Nanobody design against a PqqD family protein

The target was a PqqD family protein from Candidatus Methanodesulfokores washburnensis.

Target sequence: MMRVKPKLREDHMQDALYIFDEETGYIFELNSTAALIWDMIKEGLSEEEIFKKLREIFGEDDSKIMSDLDNFIRKLLEYHLITKE

Starting nanobody, numbered sequentially along the chain: DVQLVESGGGLVHPGGSLRLSCAASGRTSSINAVGWFRQAPGKDREFVAAIVLRVSITYYADSVQGRFTISRDNDKNSVYLQMNSLKPEDTAVYYCAALLPPGRLNDPDAYDYWGRGTQVTVSS

The predicted pose of the binder on its target:
Amino acid sequence: MMRVKPKLREDHMQDALYIFDEETGYIFELNSTAALIWDMIKEGLSEEEIFKKLREIFGEDDSKIMSDLDNFIRKLLEYHLITKE
Amino acid sequence: DVQLVESGGGLVHPGGSLRLSCAASGRTSSINAVGWFRQAPGKDREFVAAIVLRVSITYYADSVQGRFTISRDNDKNSVYLQMNSLKPEDTAVYYCAALLPPGRLNDPDAYDYWGRGTQVTVSS
Repeated sequence: MMRVKPKLREDHMQDALYIFDEETGYIFELNSTAALIWDMIKEGLSEEEIFKKLREIFGEDDSKIMSDLDNFIRKLLEYHLITKE
Repeated sequence: DVQLVESGGGLVHPGGSLRLSCAASGRTSSINAVGWFRQAPGKDREFVAAIVLRVSITYYADSVQGRFTISRDNDKNSVYLQMNSLKPEDTAVYYCAALLPPGRLNDPDAYDYWGRGTQVTVSS
């Protein structure tokens, strides 16, 4: 189960979501797709559930969607923006 | 390419105020954030404040929180550092820097372009 780090500052623009971690000083810019994944993690969806939603929305190649999703989650874990289990 | 020029440094008594300016030119639309750093003689360059240009995010070092204010003008070509309640410990060369890719606002290694610096001296 993935959970977002508490106390992150989020600011929405039309084409991006900005996330600022005041503890580390990191500013992140998430494009529209990344922002959508972020919101699904906040809602408590599993990686498999997120994959299914992305497939419904974009209709792209399953391996590309899965690879992009896995890479994005890995980066969120690396920067400690989320925790897993 | 981006050029940054600081101005507004000078000599001021303790408790006084100065306003630093950072004028950006070149491909300024690629700048994500502008940061202010300072370096005192014999010390490492330290973070002072940063502003993310597309959103209303500002970030300050603990040592200046409540005394310094970072801001920008409406055309986004200039960033200001208002320094109030200045102390002798604030004496340093102040540099502005531009962050192009997203990254750590308080890490000087994350900034791609730097100004030449402006001296601030707080002395009685």

All structures and changes in binding described here were predicted by computation, and none was measured.

The first candidate carried I57V in CDR2, where the binder's I57 lay against target R9 and F20. It was about as good a predicted binder as the starting design, which remained the parent sequence. V57 kept both contacts, so the extra methyl group of isoleucine apparently mattered little.

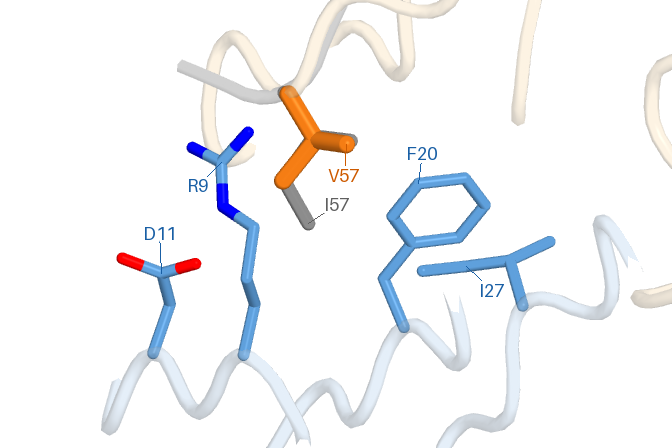
I57V beside target R9, D11, F20 and I27, with the old side chain in gray, the new one in orange and target residues in blue. The close-ups each come from a single predicted structure, whose polar contacts are dashed; the text counts only contacts that most of the models share.

Y59R+L105T changed two residues that rested on target F20. In CDR2, Y59 also touched target G25 and hydrogen-bonded to the E22 backbone, while L105 in CDR3 touched I27 and made a backbone hydrogen bond with G25. The pair gave a poorer predicted binder that could not be placed reliably. Polar replacements may have left a hydrophobic patch poorly covered.

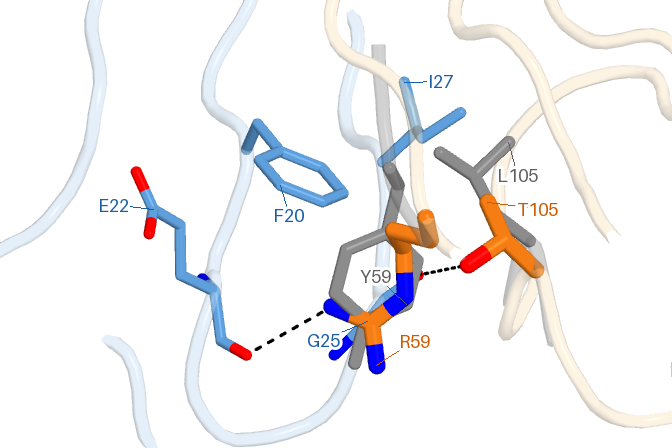
Y59R and L105T with target F20, E22, G25 and I27.

N32W+R104L combined mutations in CDR1 and CDR3. N32 only grazed target Y18, I27 and E29, whereas R104 hydrogen-bonded to the target's T24 backbone and lay along G25 and Y26. This candidate was a far poorer predicted binder, with no dependable pose. Leucine cannot make arginine's side-chain hydrogen bond, and tryptophan may have been too bulky, but their effects could not be separated.

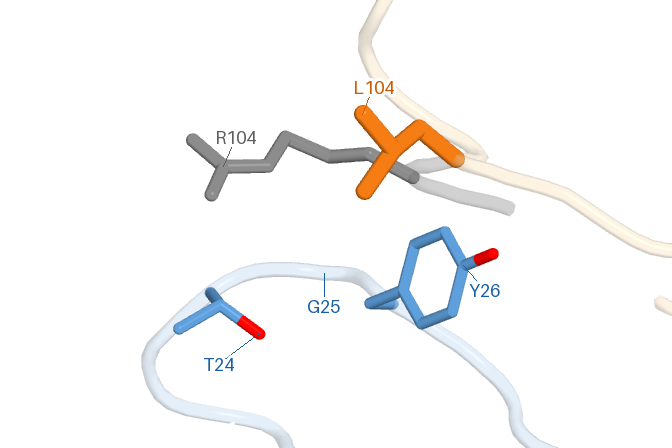
R104L near target T24, G25 and Y26.

In I57E+P102W, the outgoing residues were I57, against target R9 and F20, and P102 of CDR3, which brushed I27, F28 and E29. The result was a much poorer predicted binder whose position on the target was uncertain. A charged glutamate beside the F20 ring could have been costly, even with R9 nearby, though neither mutation was tested alone.

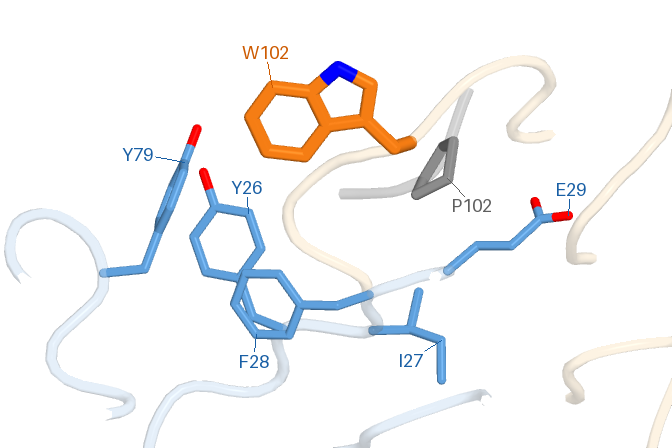
P102W laid onto the parent's pose, with target Y26, I27, F28, E29 and Y79.

Y59S+L105I returned to the binder's tyrosine over target F20, E22 and G25 and its leucine over F20, G25 and I27. It was a poorer predicted binder than the parent sequence, and no trustworthy complex emerged. Serine lacks the reach and ring surface of tyrosine, and isoleucine branches closer to the backbone than leucine, so either might have spoiled the fit.

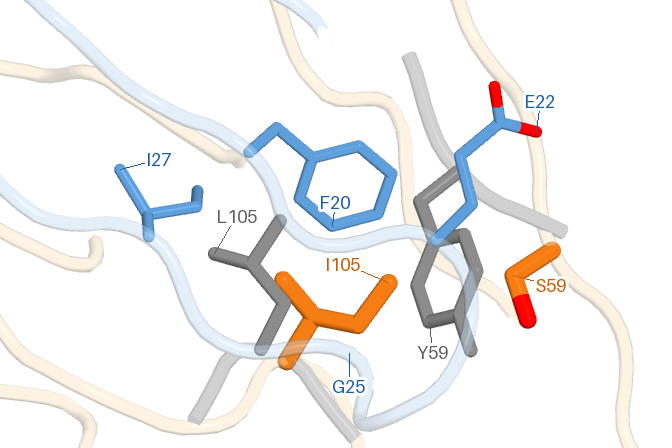
Y59S and L105I with target F20, E22, G25 and I27.

N32K altered only the CDR1 asparagine that lightly touched target Y18, I27 and E29. This made a better predicted binder, which became the parent sequence. K32 formed a salt bridge with target E29. The likely reason for the gain was that a long, positively charged side chain could pair with a carboxylate that asparagine hardly engaged.

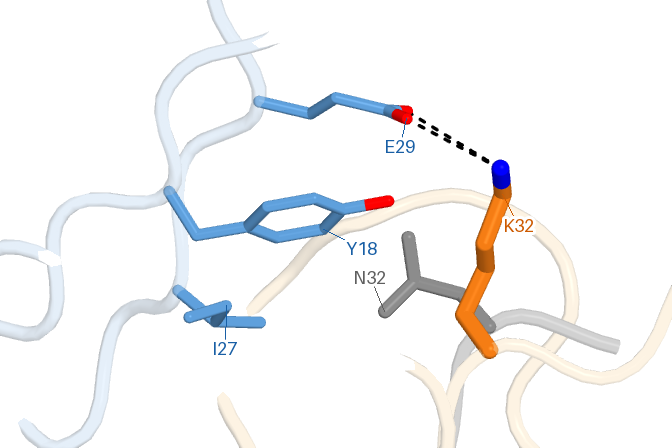
N32K beside target Y18, I27 and E29.

G103L+R104Y replaced neighbors in CDR3. G103 made a backbone-to-backbone hydrogen bond with target I27, and R104 bonded to the T24 backbone while resting on G25 and Y26. The candidate was a far poorer predicted binder and had no convincing pose. Leucine may have crowded the close approach of the backbones, or tyrosine may have failed to reproduce the arginine's hydrogen bond.

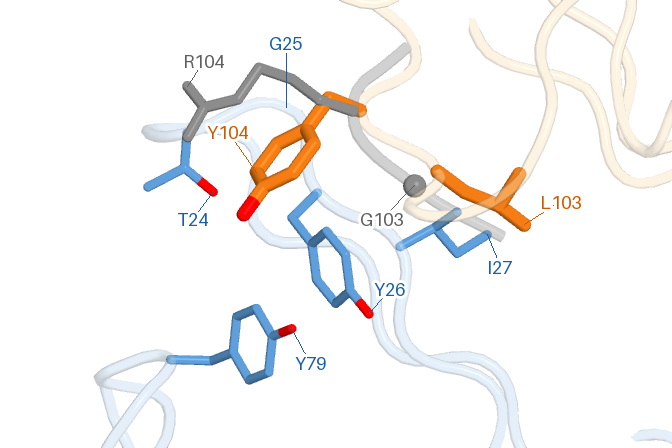
G103L and R104Y with target T24, G25, Y26, I27 and Y79.

G103S placed a small side chain on that same glycine, the backbone partner of target I27. It was neither a better nor a poorer predicted binder to any clear degree, and the N32K parent was kept. S103 preserved the hydrogen bond, which suggested that there was room for serine and that glycine's flexibility was not essential.

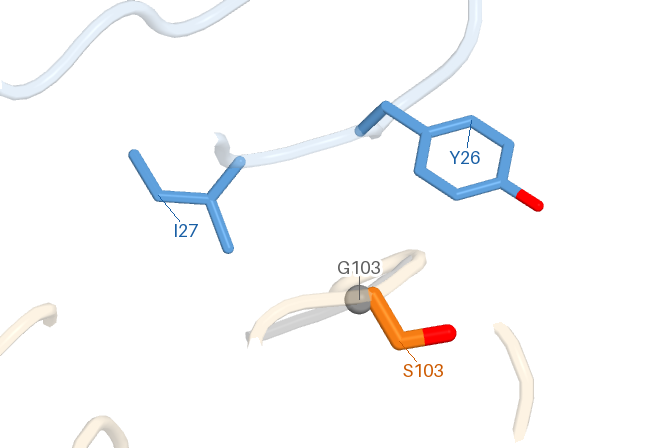
G103S next to target Y26 and I27.

S56T+L99T involved S56 in CDR2, whose backbone hydrogen-bonded to target R9, and L99 in CDR3, which made only glancing contact with I27. A poorer predicted binder resulted. T56 kept the backbone bond and added another hydrogen bond to R9, while T99 had no lasting contact with the target. These contacts did not explain the decline, although L99 may have helped support its own loop.

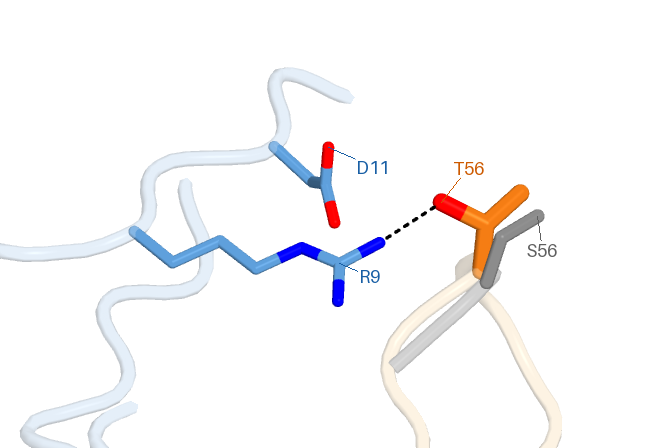
S56T with target R9 and D11.

L100P+P101R changed two CDR3 residues, neither of which touched the target consistently. The candidate was a better predicted binder and took over as the parent sequence, with K32 retained. P100 and R101 also stayed clear of the target, but the binder's P102 now settled against target E29. Moving the proline may have reshaped the loop to present its neighbors better, though the gain could not be assigned to either mutation.

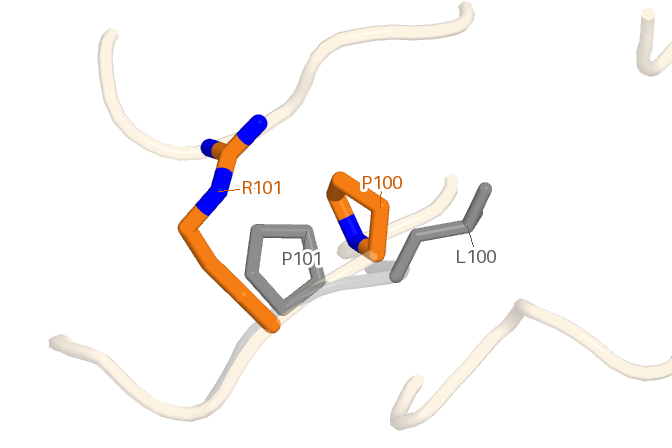
L100P and P101R, with no target residue close enough to be drawn.

K32S+V52L replaced the lysine paired with target E29 and a CDR2 valine that sat against target I27. Together they produced a much poorer predicted binder, for which no reliable pose was found. Serine could not keep the salt bridge, and the longer leucine may have overfilled the space beside I27.

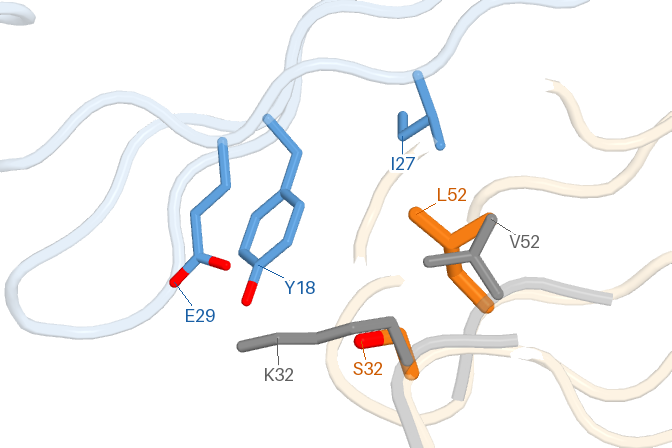
K32S and V52L with target Y18, I27 and E29.

P102W+G103S was tried next. In the parent, P102 rested against target F28 and E29, and G103 made the backbone bond with I27. This combination was a better predicted binder and became the parent sequence, keeping K32, P100 and R101. W102 spread over target Y18, I27 and E29 and hydrogen-bonded to E29, S103 kept the backbone bond, and the K32 salt bridge was lost.

Since G103S alone had been neutral in an earlier parent, the tryptophan was the likelier contributor, offering both a broad ring and a hydrogen-bond donor. Its poor showing in I57E+P102W may therefore have reflected the glutamate or the earlier loop sequence.

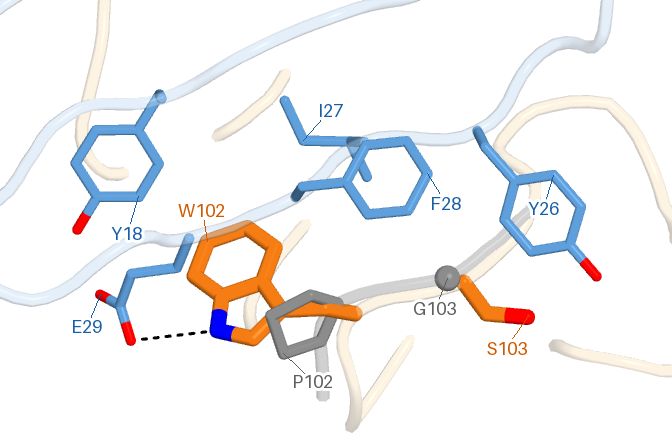
P102W and G103S with target Y18, Y26, I27, F28 and E29.

Y59W+S103P acted on Y59, which touched target F20, E22 and G25 and bonded to the E22 backbone, and on S103, the backbone partner of I27. The candidate was a far poorer predicted binder. W59 still covered F20 and G25 but lost E22, presumably for want of the tyrosine hydroxyl. P103 kept the I27 bond and touched target Y26, while the binder's R104 came away from G25, a hint that proline had shifted the loop.

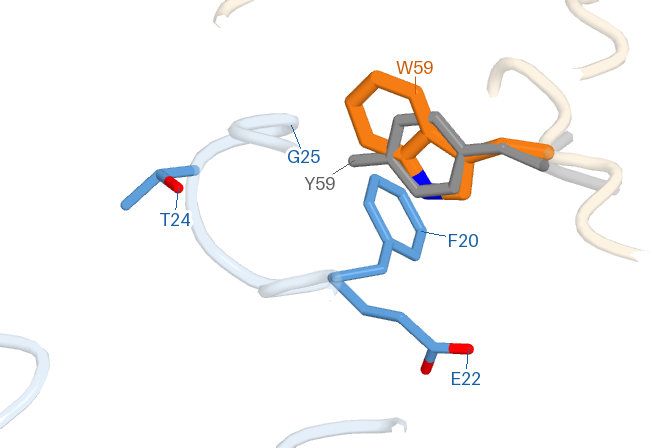
Y59W near target F20, E22, T24 and G25.

S103I changed only the serine whose backbone bonded to target I27. That single mutation gave a much poorer predicted binder. The hydrogen bond survived, so the contacts alone did not account for the drop. With glycine and serine both tolerated, a plausible inference was that a larger, branched side chain strained the loop or crowded target Y26.

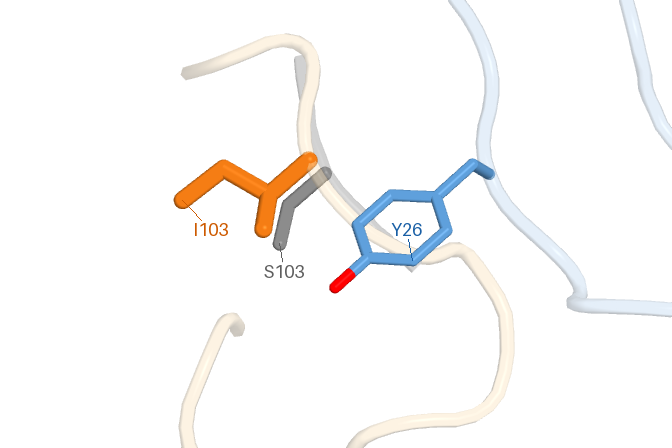
S103I beside target Y26.

S103L+L105T replaced the CDR3 residues whose backbones bonded to target I27 and G25, respectively, with L105 also covering F20 and I27. It proved a far poorer predicted binder, and its placement was unresolved. Bulk at 103 was again suspect, as was a smaller, more polar residue at 105.

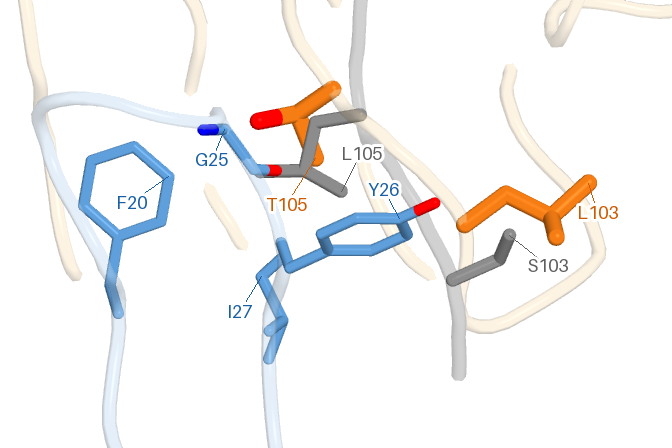
S103L and L105T with target F20, G25, Y26 and I27.

T58I+R104F altered T58 in CDR2, which just skimmed target R9, and R104, which bonded to the T24 backbone and lay along G25 and Y26. The outcome was a much poorer predicted binder. I58 remained marginal, while F104 touched target T24, Y26 and Y79 but made no hydrogen bond. The aromatic contacts probably failed to replace that polar anchor, although a cost from T58I could not be excluded.

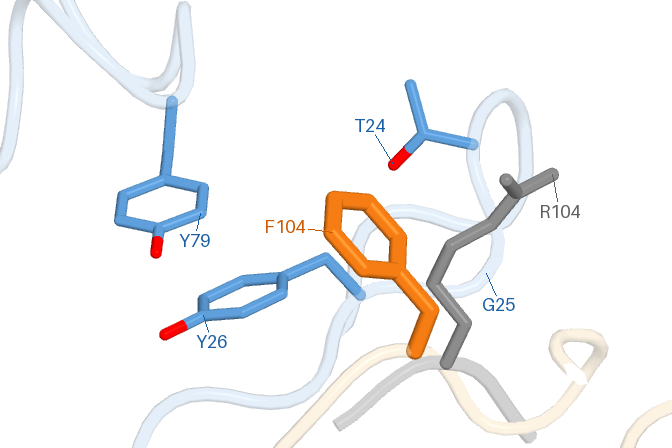
R104F with target T24, G25, Y26 and Y79.

V52S changed the CDR2 valine lying against target I27. Compared with the parent sequence, it was a poorer predicted binder. S52 hardly reached I27, and the binder's I57 picked up a contact there, evidently without making up the difference. A small polar side chain probably left this hydrophobic spot underfilled.

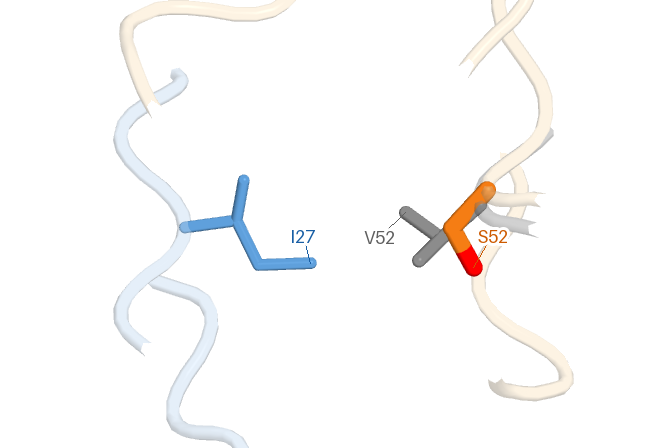
V52S next to target I27.

V55N+Y59R modified CDR2 at V55, which nestled against target D11, M13 and Y18, and at Y59, which touched F20, E22 and G25 and bonded to the E22 backbone. This was a far poorer predicted binder with no credible pose. Both mutations put strongly polar groups where nonpolar surface had met the target, and either could have been responsible.

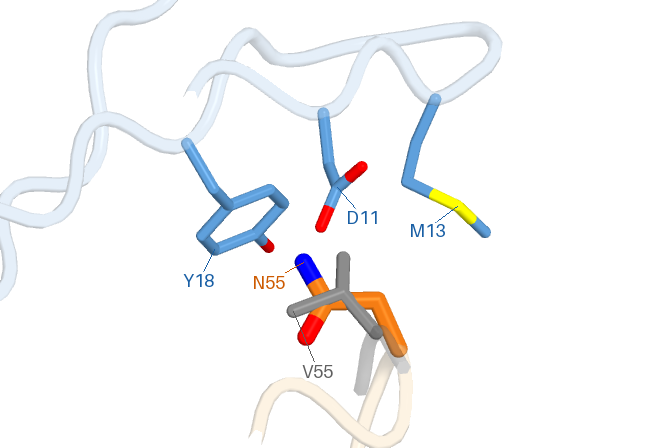
V55N laid onto the parent's pose, with target D11, M13 and Y18.

W102G+S103R replaced the tryptophan that covered target Y18, I27 and E29 and bonded to E29, along with the serine paired with the I27 backbone. The candidate was a much poorer predicted binder. G102 only brushed I27, while R103 kept the backbone bond and reached target Y26 and F28. Elsewhere, the binder's S56 gained a backbone hydrogen bond to D11, and R104 lost touch with G25. The new contacts apparently could not offset the missing ring, the added bulk at 103, or both.

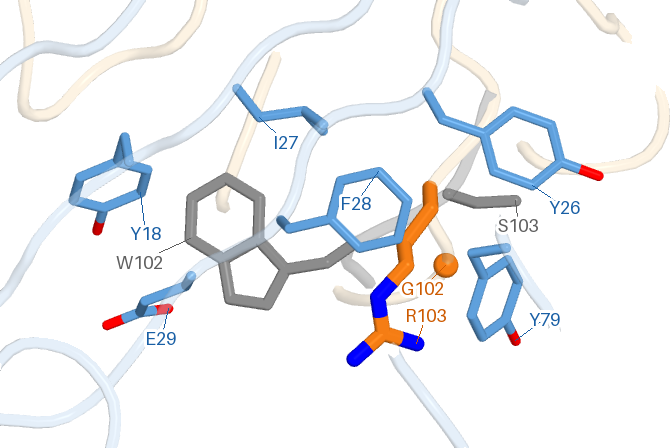
W102G and S103R with target Y18, Y26, I27, F28, E29 and Y79.

The best design overall carried N32K+L100P+P101R+P102W+G103S. It was a far better predicted binder than the starting nanobody, and its modelled interface was of moderate confidence.

Final sequence: DVQLVESGGGLVHPGGSLRLSCAASGRTSSIKAVGWFRQAPGKDREFVAAIVLRVSITYYADSVQGRFTISRDNDKNSVYLQMNSLKPEDTAVYYCAALPRWSRLNDPDAYDYWGRGTQVTVSS

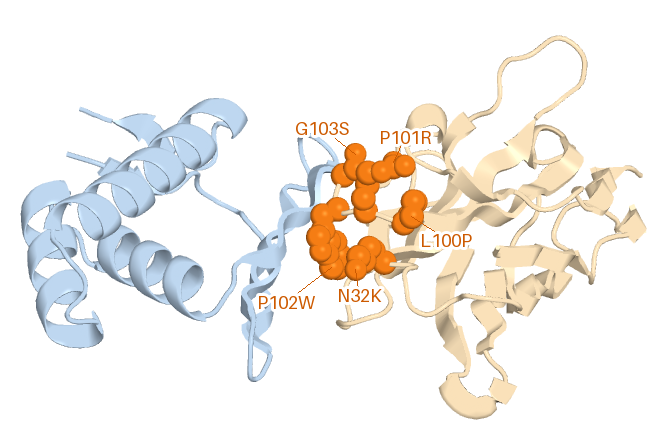
The whole final complex, with the target in pale blue, the binder in pale orange and side chains that differ from the start as orange spheres.

Taken together, the predictions favored a binder that paired its CDR3 backbone with target G25 and I27 and covered the strand surface around Y18, F20 and I27. In CDR3, that meant tryptophan at 102 over Y18, I27 and E29, glycine or serine at 103, arginine at 104 to reach the T24 backbone, and leucine at 105 over F20 and I27. P100 and R101 were favored as a pair, probably through loop shape. Lysine at 32 helped when introduced, although its salt bridge to target E29 did not persist once W102 and S103 were present.

In CDR2, the favored side chains were valine at 52 against target I27, isoleucine or valine at 57 against R9 and F20, and tyrosine at 59, whose ring and hydroxyl suited F20 and the E22 backbone. V55 against D11, M13 and Y18, the S56 backbone bond to R9, and the salt bridge from R54 to target D15 completed the interface, though R54 was never varied.

The clearest things to avoid, each shown by a single mutation, were isoleucine at 103 and serine at 52. Other large residues or proline at 103, polar residues at 55, 57 or 105, and replacements for Y59 or R104 were also disfavored, but only in combinations, so those warnings were less certain.